Q: How does a binder grip a site where greasy side chains lie among charged ones? Covering the first kind risks stripping water from the second.

A: That is the problem on this largely helical face of a tetratricopeptide repeat protein from Gammaproteobacteria. Every structure and outcome here is a model's prediction, unverified by measurement.

Q: The target sequence is: MNSEELYKKAMELESKCEHKAAISTYKEIVKKSNDPRHFIAFGVCLQKCGHWKQSIEVLESGIALKPHYCEGDARLFLAKALFKSGKKGLAIKQWQHVSKMQPEYPSYESVQNEAKKMLAQNA

The starting binder, a nanobody, is: QLQLVESGGGLVQAGGSLRLSCTASGSYILMGWFRQGPGKEREFVAVIDASSGSTYYVDSVKGRFTISRDNAKNTLYLQMNSLKSEDTAVYYCAATTTKYTAFFTYWGKGTRVTVSS

Predicted starting complex, target first:
């Protein structure tokens, strides 16, 4: 199966709450894929299962692929994983970055407002 | 399981216009269009926020393509004007129940657009 077919399978498994099977499928995807969407989805799946450290690694890999239209999303999820891992200072840096990014998609203002809210609560 | 069904693809001459439609059977926060050209990776084209109507486009289509939505019909549109051969692709309707463009999890099967010179 190609990476997009595996991605569809992983999403179907998540919709059925089969998170362990979804993680296994995502691990196959990231061996073949350079698509930032695949890495971000994997990172979020890991967070749903409480795997915060692995989520950080996957999300950092996704951001390194330069996901122009979804970078703010990726950094918010990275900040959440960093915060849950006890790395508050690094989470604050991600929220600061998002709050200063230029708007590049329609939900961007709400993504920035979420980052500003987290800064207000934790800085 | 939510469903998205595209229609409106076809053969069109360069400089021509085409309108794609995507009928949705559920409620989504963001809806958008992606495309995959021959031998290329799937790429983002446009997105609309279903509640605010705010839009965003990839630079290569700005001023030529317009994304819109008819809330009463739960239908997403892509008006494609001044078509170029590089716009030849399978166009996919995509959607998410989240506010995050990274998390388009609902996809149609695609509709083919061919732009001839």

With each chain numbered sequentially, not by an antibody scheme, where do they meet?

A: Binder Tyr100 lies against target Asp73, Phe77 and Val111, while binder Ala102 and Phe103 cover target Ile40, Ala41 and Val44. The binder's Phe34, Phe44, Tyr56 and Thr101 gather around target Tyr69.

Q: For the binder's Tyr56→Asn variant, what is the direction of any change in binding?

A: No real change is predicted. Tyrosine rests against target Tyr69, Glu104 and Tyr105; asparagine hydrogen-bonds to the Glu104 backbone and touches target Tyr105 and Pro106. Gains and losses, here and elsewhere, seem to cancel. The start remains the incumbent, our best design so far.

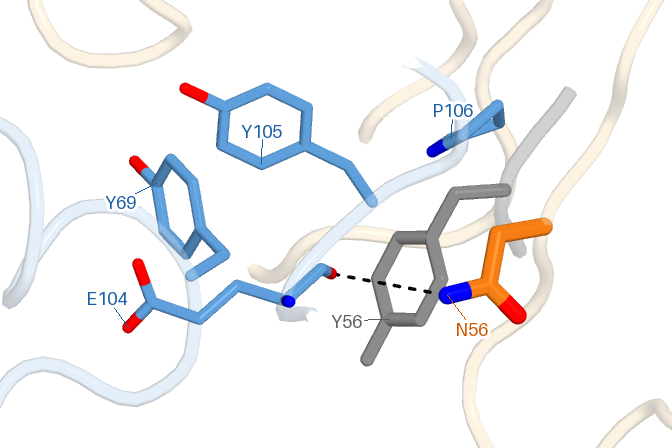
Tyr56→Asn, with the old side chain gray, the new one orange, and target Tyr69, Glu104, Tyr105 and Pro106 blue. Here and below, any dashes link polar atoms that lie close in one sampled model; only those that persist from model to model count as bonds in the text.

Q: What does Lys99→Tyr + Phe103→Tyr do to the interaction?

A: It loosens the modelled interaction. Lys99 has a salt bridge to target Glu114, and Phe103 covers target Ala41 and Val44. The variant cannot be placed reliably, so the lost charge and a hydroxyl on a nonpolar patch are only suspects.

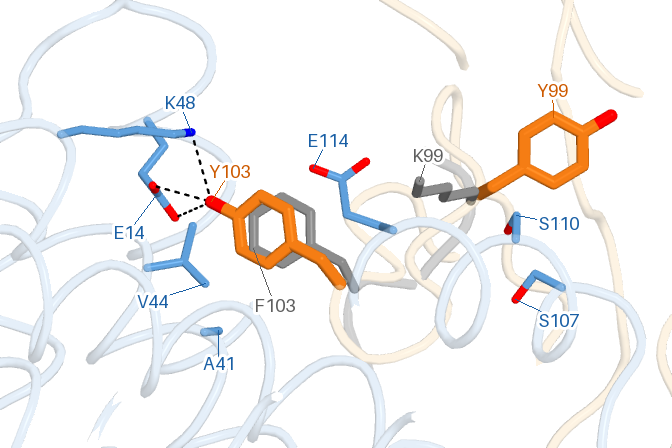
Lys99→Tyr + Phe103→Tyr, with target Ala41, Val44, Ser107 and Glu114.

Q: Which way does affinity move with Thr101→Val?

A: Upward, in the prediction, making this the incumbent. Swapping hydroxyl for methyl gives up a side-chain hydrogen bond to target Asp73 but keeps the backbone one, and adds target Cys70 to the contacts with Tyr69 and Tyr105. Those neighbours probably suit a nonpolar group of the same shape.

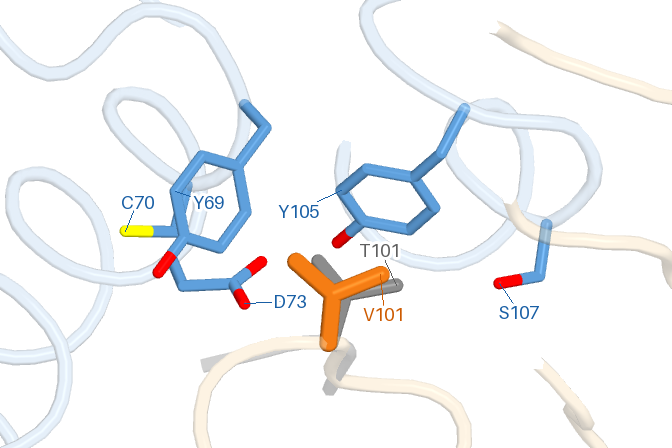
Thr101→Val, with target Tyr69, Cys70, Asp73 and Tyr105.

Q: Does Ser54→Gly + Val101→Lys improve or worsen binding?

A: It greatly worsens predicted binding. Ser54 touches target Pro106 and Val101 sits among target Tyr69, Cys70 and Tyr105; their replacements have no dependable placement. A long, charged lysine plausibly fits that niche badly, though the trial doesn't separate the mutations.

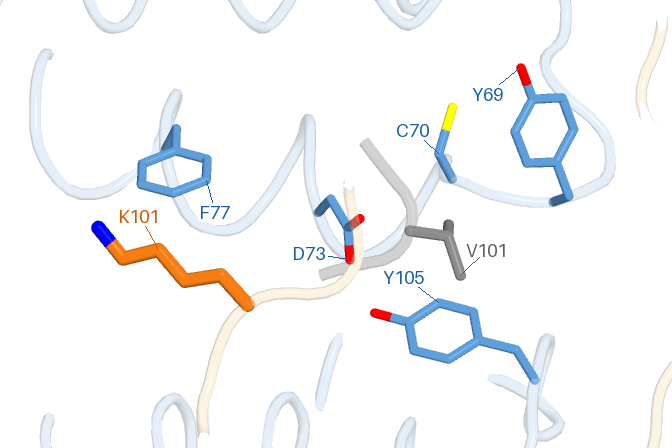
Val101→Lys laid onto the earlier design's pose, with target Tyr69, Cys70 and Tyr105.

Q: How does binding change for Tyr100→Glu + Phe103→Asn?

A: It is expected to deteriorate sharply. In the incumbent both rings touch target Phe77, and Phe103 also covers target Ile40, Ala41 and Val44. The new arrangement is uncertain, but it presumably sacrifices that hydrophobic cover and brings an acid near target Asp73 and Glu114.

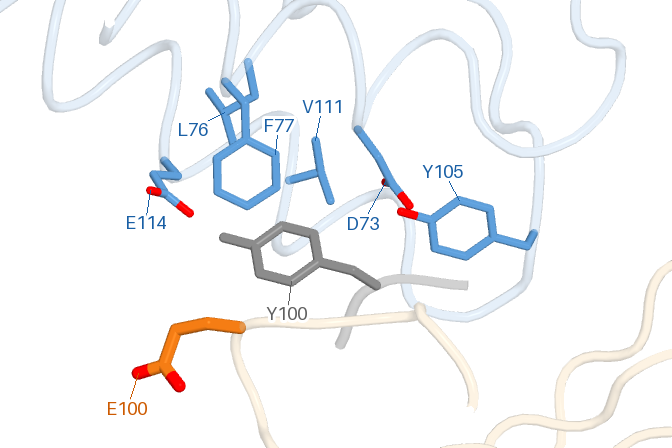
Tyr100→Glu laid onto the earlier design's pose, with target Asp73, Phe77 and Glu114.

Q: What happens to the interaction with Leu30→Glu + Ser54→Asn?

A: It loosens, according to the model. Leu30 only grazes target Tyr105 and Ser107, and Ser54 meets target Pro106. With no trustworthy structure for the variant, these modest contacts don't explain the loss.

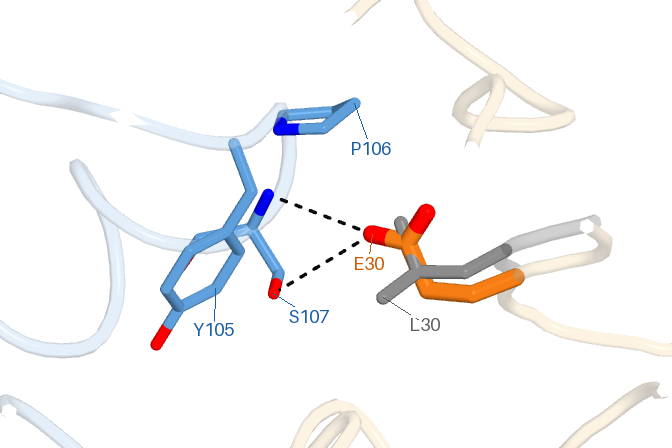
Leu30→Glu, with target Tyr105, Pro106 and Ser107.

Q: Where does affinity go with Phe104→Tyr?

A: Computed affinity goes down. Phenylalanine brushes target Tyr7 and Arg37, whereas tyrosine hydrogen-bonds to target Lys48. The cause is unclear, but an added hydrogen bond need not be a net gain, since both partners must give up water.

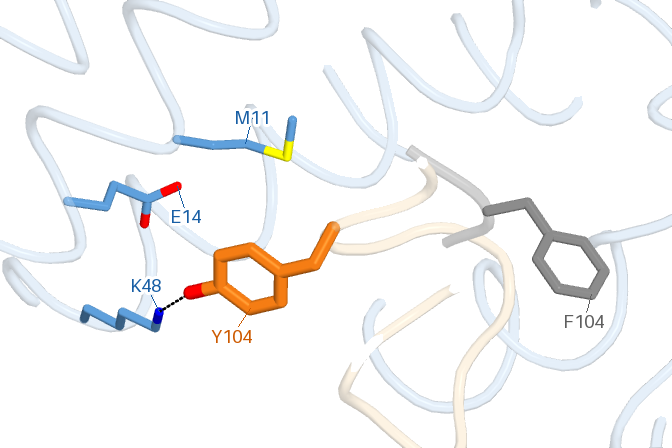
Phe104→Tyr, the old binder laid onto the new pose, with target Met11, Glu14 and Lys48.

Q: Is binding better or worse with Phe103→Val?

A: Worse, as modelled. The ring spans target Ile40, Ala41, Val44 and Phe77, while valine makes no lasting contact. Hydrophobic character apparently isn't enough without reach.

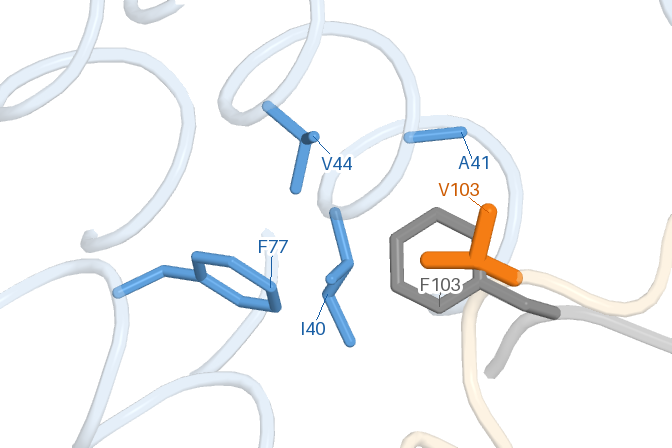
Phe103→Val, with target Ile40, Ala41, Val44 and Phe77.

Q: Does binding shift with Lys99→Gly + Val101→Pro?

A: Predicted binding deteriorates. Glycine loses lysine's salt bridge to target Glu114 and backbone hydrogen bond to target Ser107. Proline still touches target Tyr69 and Asp73 but, lacking an amide hydrogen, cannot donate a backbone bond to Asp73. Either mutation could be responsible.

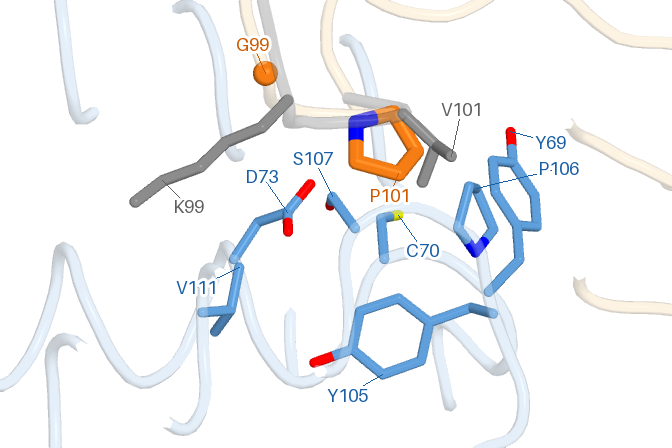
Lys99→Gly + Val101→Pro, with target Tyr69, Asp73 and Ser107.

Q: What does Asp49→Glu + Val101→Ala do to the interaction?

A: Nothing notable; the modelled interaction holds, and the incumbent stays. Either acid touches target Pro106. Alanine loses target Cys70 but retains Tyr69, Tyr105 and the backbone bond to Asp73, suggesting that a smaller nonpolar residue is tolerated.

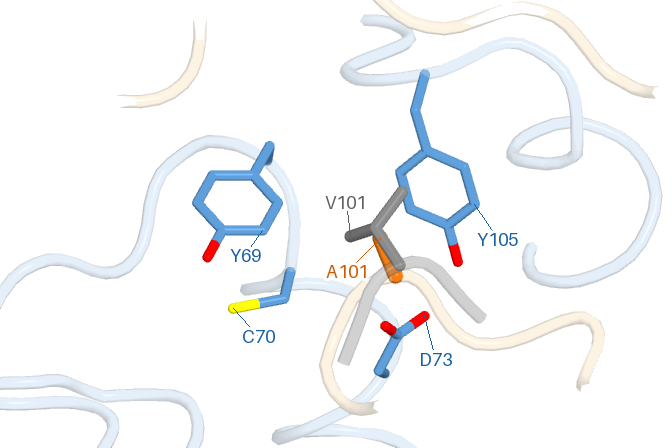
Val101→Ala, with target Tyr69, Cys70, Asp73 and Tyr105.

Q: Which direction does affinity take with Phe104→Leu + Thr105→Asn?

A: Upward, by prediction, and both mutations join the incumbent. Where phenylalanine made glancing contact, Leu104 bonds through its backbone to target Arg37. Asn105 keeps threonine's contact with target Met11 and adds a hydrogen bond to target Tyr7. Binder Tyr106 also gains a bond to target Glu4, and binder Trp107 reaches Met11. The whole stretch seems to seat better, though neither mutation can be credited alone.

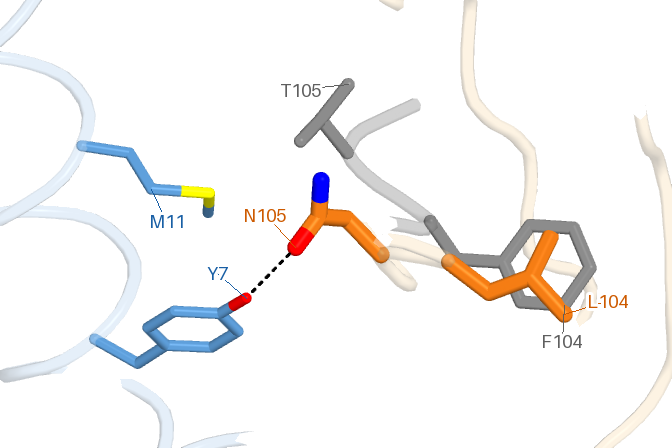
Phe104→Leu + Thr105→Asn, with target Tyr7 and Met11.

Q: Does Ser54→Trp + Lys99→Asn help or hurt binding?

A: Neither; it looks neutral in the model and isn't carried forward. Tryptophan touches target Pro106 as serine does. Asparagine keeps the backbone bond to target Ser107 but loses lysine's links to target Ser110 and Glu114, so that salt bridge may be dispensable.

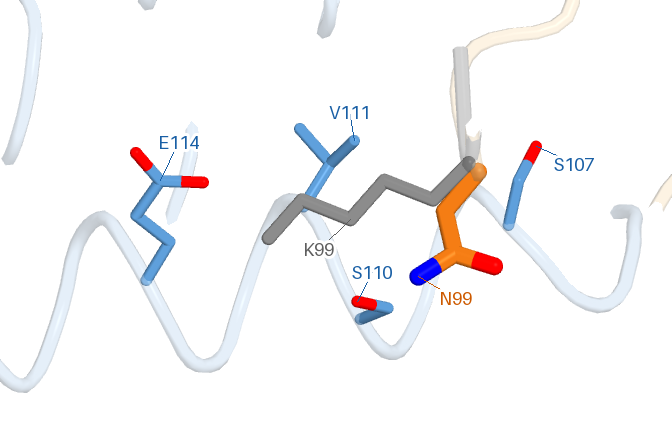
Lys99→Asn, with target Ser107, Ser110 and Glu114.

Q: For Asp49→Ser + Tyr56→Lys, how does binding change?

A: It is predicted to deteriorate. Serine lets go of target Pro106, and lysine trades tyrosine's contact with target Tyr69 for a salt bridge to target Glu104. Farther off, the hydrogen bonds to target Arg37 and Glu4 from binder Leu104 and Tyr106 disappear, perhaps outweighing the new charge pair.

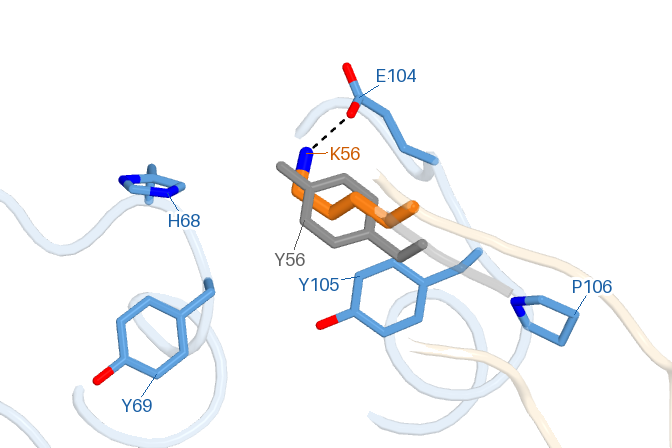
Tyr56→Lys, with target Tyr69, Glu104 and Tyr105.

Q: How does the interaction respond to Tyr100→Arg + Tyr106→Phe?

A: It loosens greatly in the prediction. Arginine forms salt bridges with target Asp73 and Glu114 but loses tyrosine's contact with target Val111, and binder Lys99 loses its own bridge. Phe106, lacking the hydroxyl, leaves target Glu4 for Met11, while binder Trp107 shifts the opposite way. Burying charge, rearranging the loop, or both may be costly.

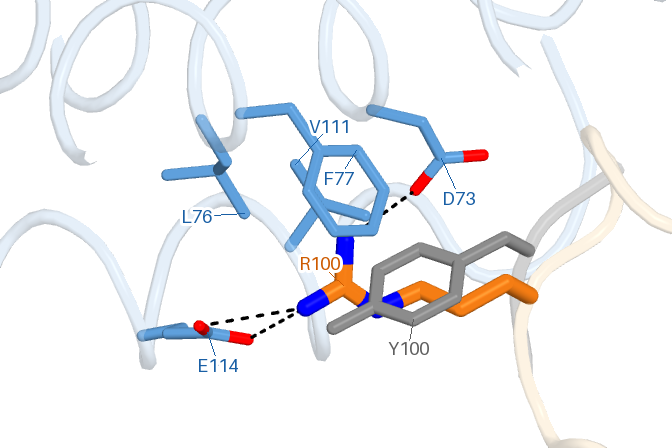
Tyr100→Arg, with target Asp73, Phe77, Val111 and Glu114.

Q: Which way does Asp49→Phe move affinity?

A: Downward, as computed. Aspartate touches target Pro106, whereas the ring meets target Ser107. Binder Tyr106 and Trp107 lose target Glu4 and Lys8, and binder Arg42 nears the like-charged target Arg37. The extra bulk may tilt the nanobody.

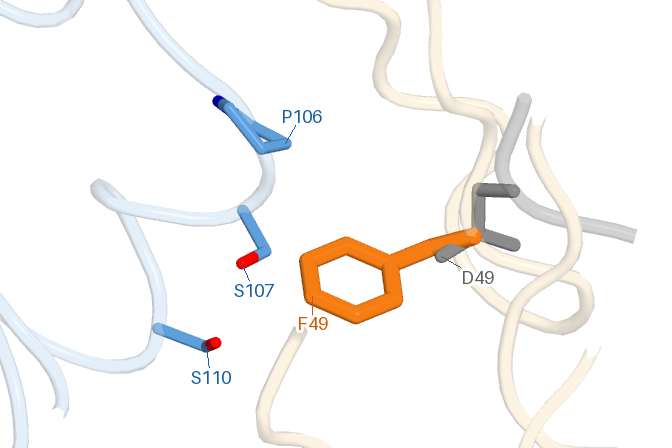
Asp49→Phe, with target Pro106, Ser107 and Ser110.

Q: Does Leu104→Gln + Tyr106→Arg improve or worsen binding?

A: It worsens expected binding severely. Leu104 and Tyr106 hydrogen-bond to target Arg37 and Glu4 respectively, and the variant has no reliable pose. Tyr106 also lies against Arg37, so arginine there might be repelled, but glutamine's share is unknown.

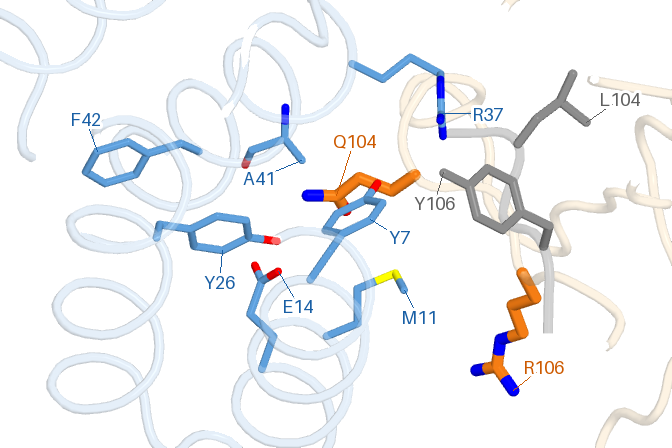
Leu104→Gln + Tyr106→Arg laid onto the earlier design's pose, with target Tyr7, Met11 and Arg37.

Q: What change in binding, if any, comes with Tyr56→Arg + Ala102→Val?

A: Modelled binding deteriorates. Arginine exchanges target Tyr69 for Pro106. Valine keeps alanine's contacts with target Ile40 and Asp73 and adds Arg37 and Cys70, yet binder Phe34, Arg42 and Asp49 each lose a contact. Valine might act as a wedge, though this trial doesn't isolate it.

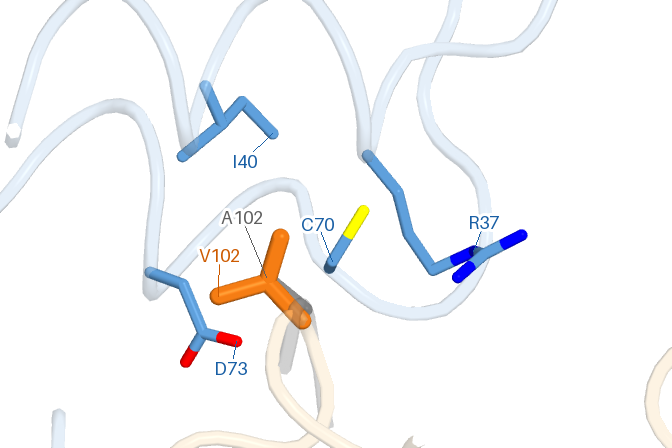
Ala102→Val, with target Arg37, Ile40, Cys70 and Asp73.

Q: What does Tyr56→Gly + Lys99→Leu do to the interaction?

A: It tightens the predicted interaction, and the variant becomes the incumbent. Glycine leaves target Tyr69 and only skims Glu104, Tyr105 and Pro106. Leucine grazes target Ser107 and Ser110, without lysine's hydrogen bonds or salt bridge. Binder Tyr106 also loses its bond to target Glu4, and binder Asp59 approaches the like-charged target Glu104. These contacts don't account for the gain.

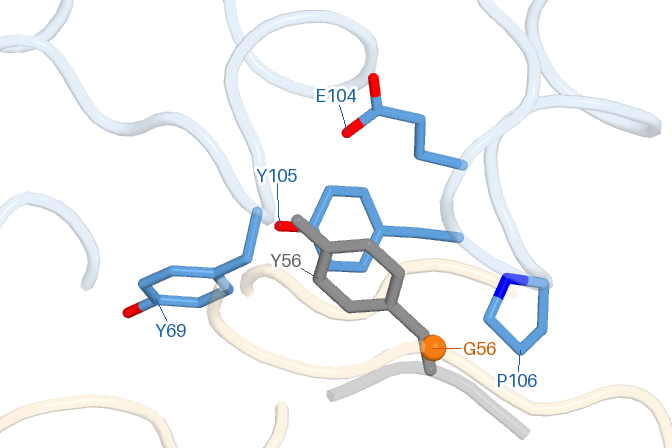
Tyr56→Gly, with target Tyr69, Glu104, Tyr105 and Pro106.

Q: Which design ranks highest overall?

A: That incumbent, carrying Tyr56→Gly + Lys99→Leu + Thr101→Val + Phe104→Leu + Thr105→Asn. It ranks far above the start, with a confidently predicted interface. Its sequence is: QLQLVESGGGLVQAGGSLRLSCTASGSYILMGWFRQGPGKEREFVAVIDASSGSTGYVDSVKGRFTISRDNAKNTLYLQMNSLKSEDTAVYYCAATTTLYVAFLNYWGKGTRVTVSS

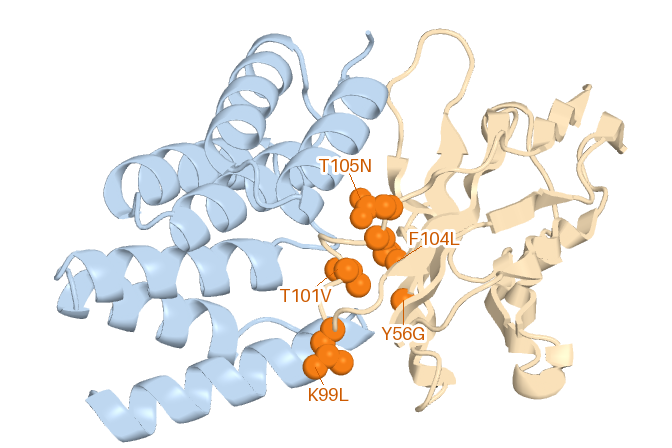
The whole final complex, target pale blue and binder pale orange, with side chains that differ from the start as orange spheres.

Q: So what does this target want from a binder?

A: The predictions favor an uncharged, largely hydrophobic core at binder positions 100 to 103. That means aromatic Tyr100 against target Phe77 and Val111, and Phe103 reaching target Ala41, Val44 and Phe77. Between them, small nonpolar residues at 101 and 102 fit near target Tyr69 and Cys70, while their backbone satisfies target Asp73.

Beside that core, they favor binder Leu104 and Asn105 as a pair, hydrogen-bonding to target Arg37 and Tyr7, followed by the rings of binder Tyr106 and Trp107 along target Glu4, Lys8 and Met11. Binder Phe34 and Phe44 flank target Tyr69. The ring at binder position 56 and the charge at 99 can go, at least when glycine and leucine replace them together.

On the binder, the predictions disfavor shortening Phe103 to valine, phenylalanine at 49 and tyrosine at 104. Paired mutations also warn, less directly, against charge at 100, 101 or 106, proline at 101 and extra bulk at 102. New salt bridges rescue no variant here, so close fit and backbone hydrogen bonds look like better guides than matching the target's charges.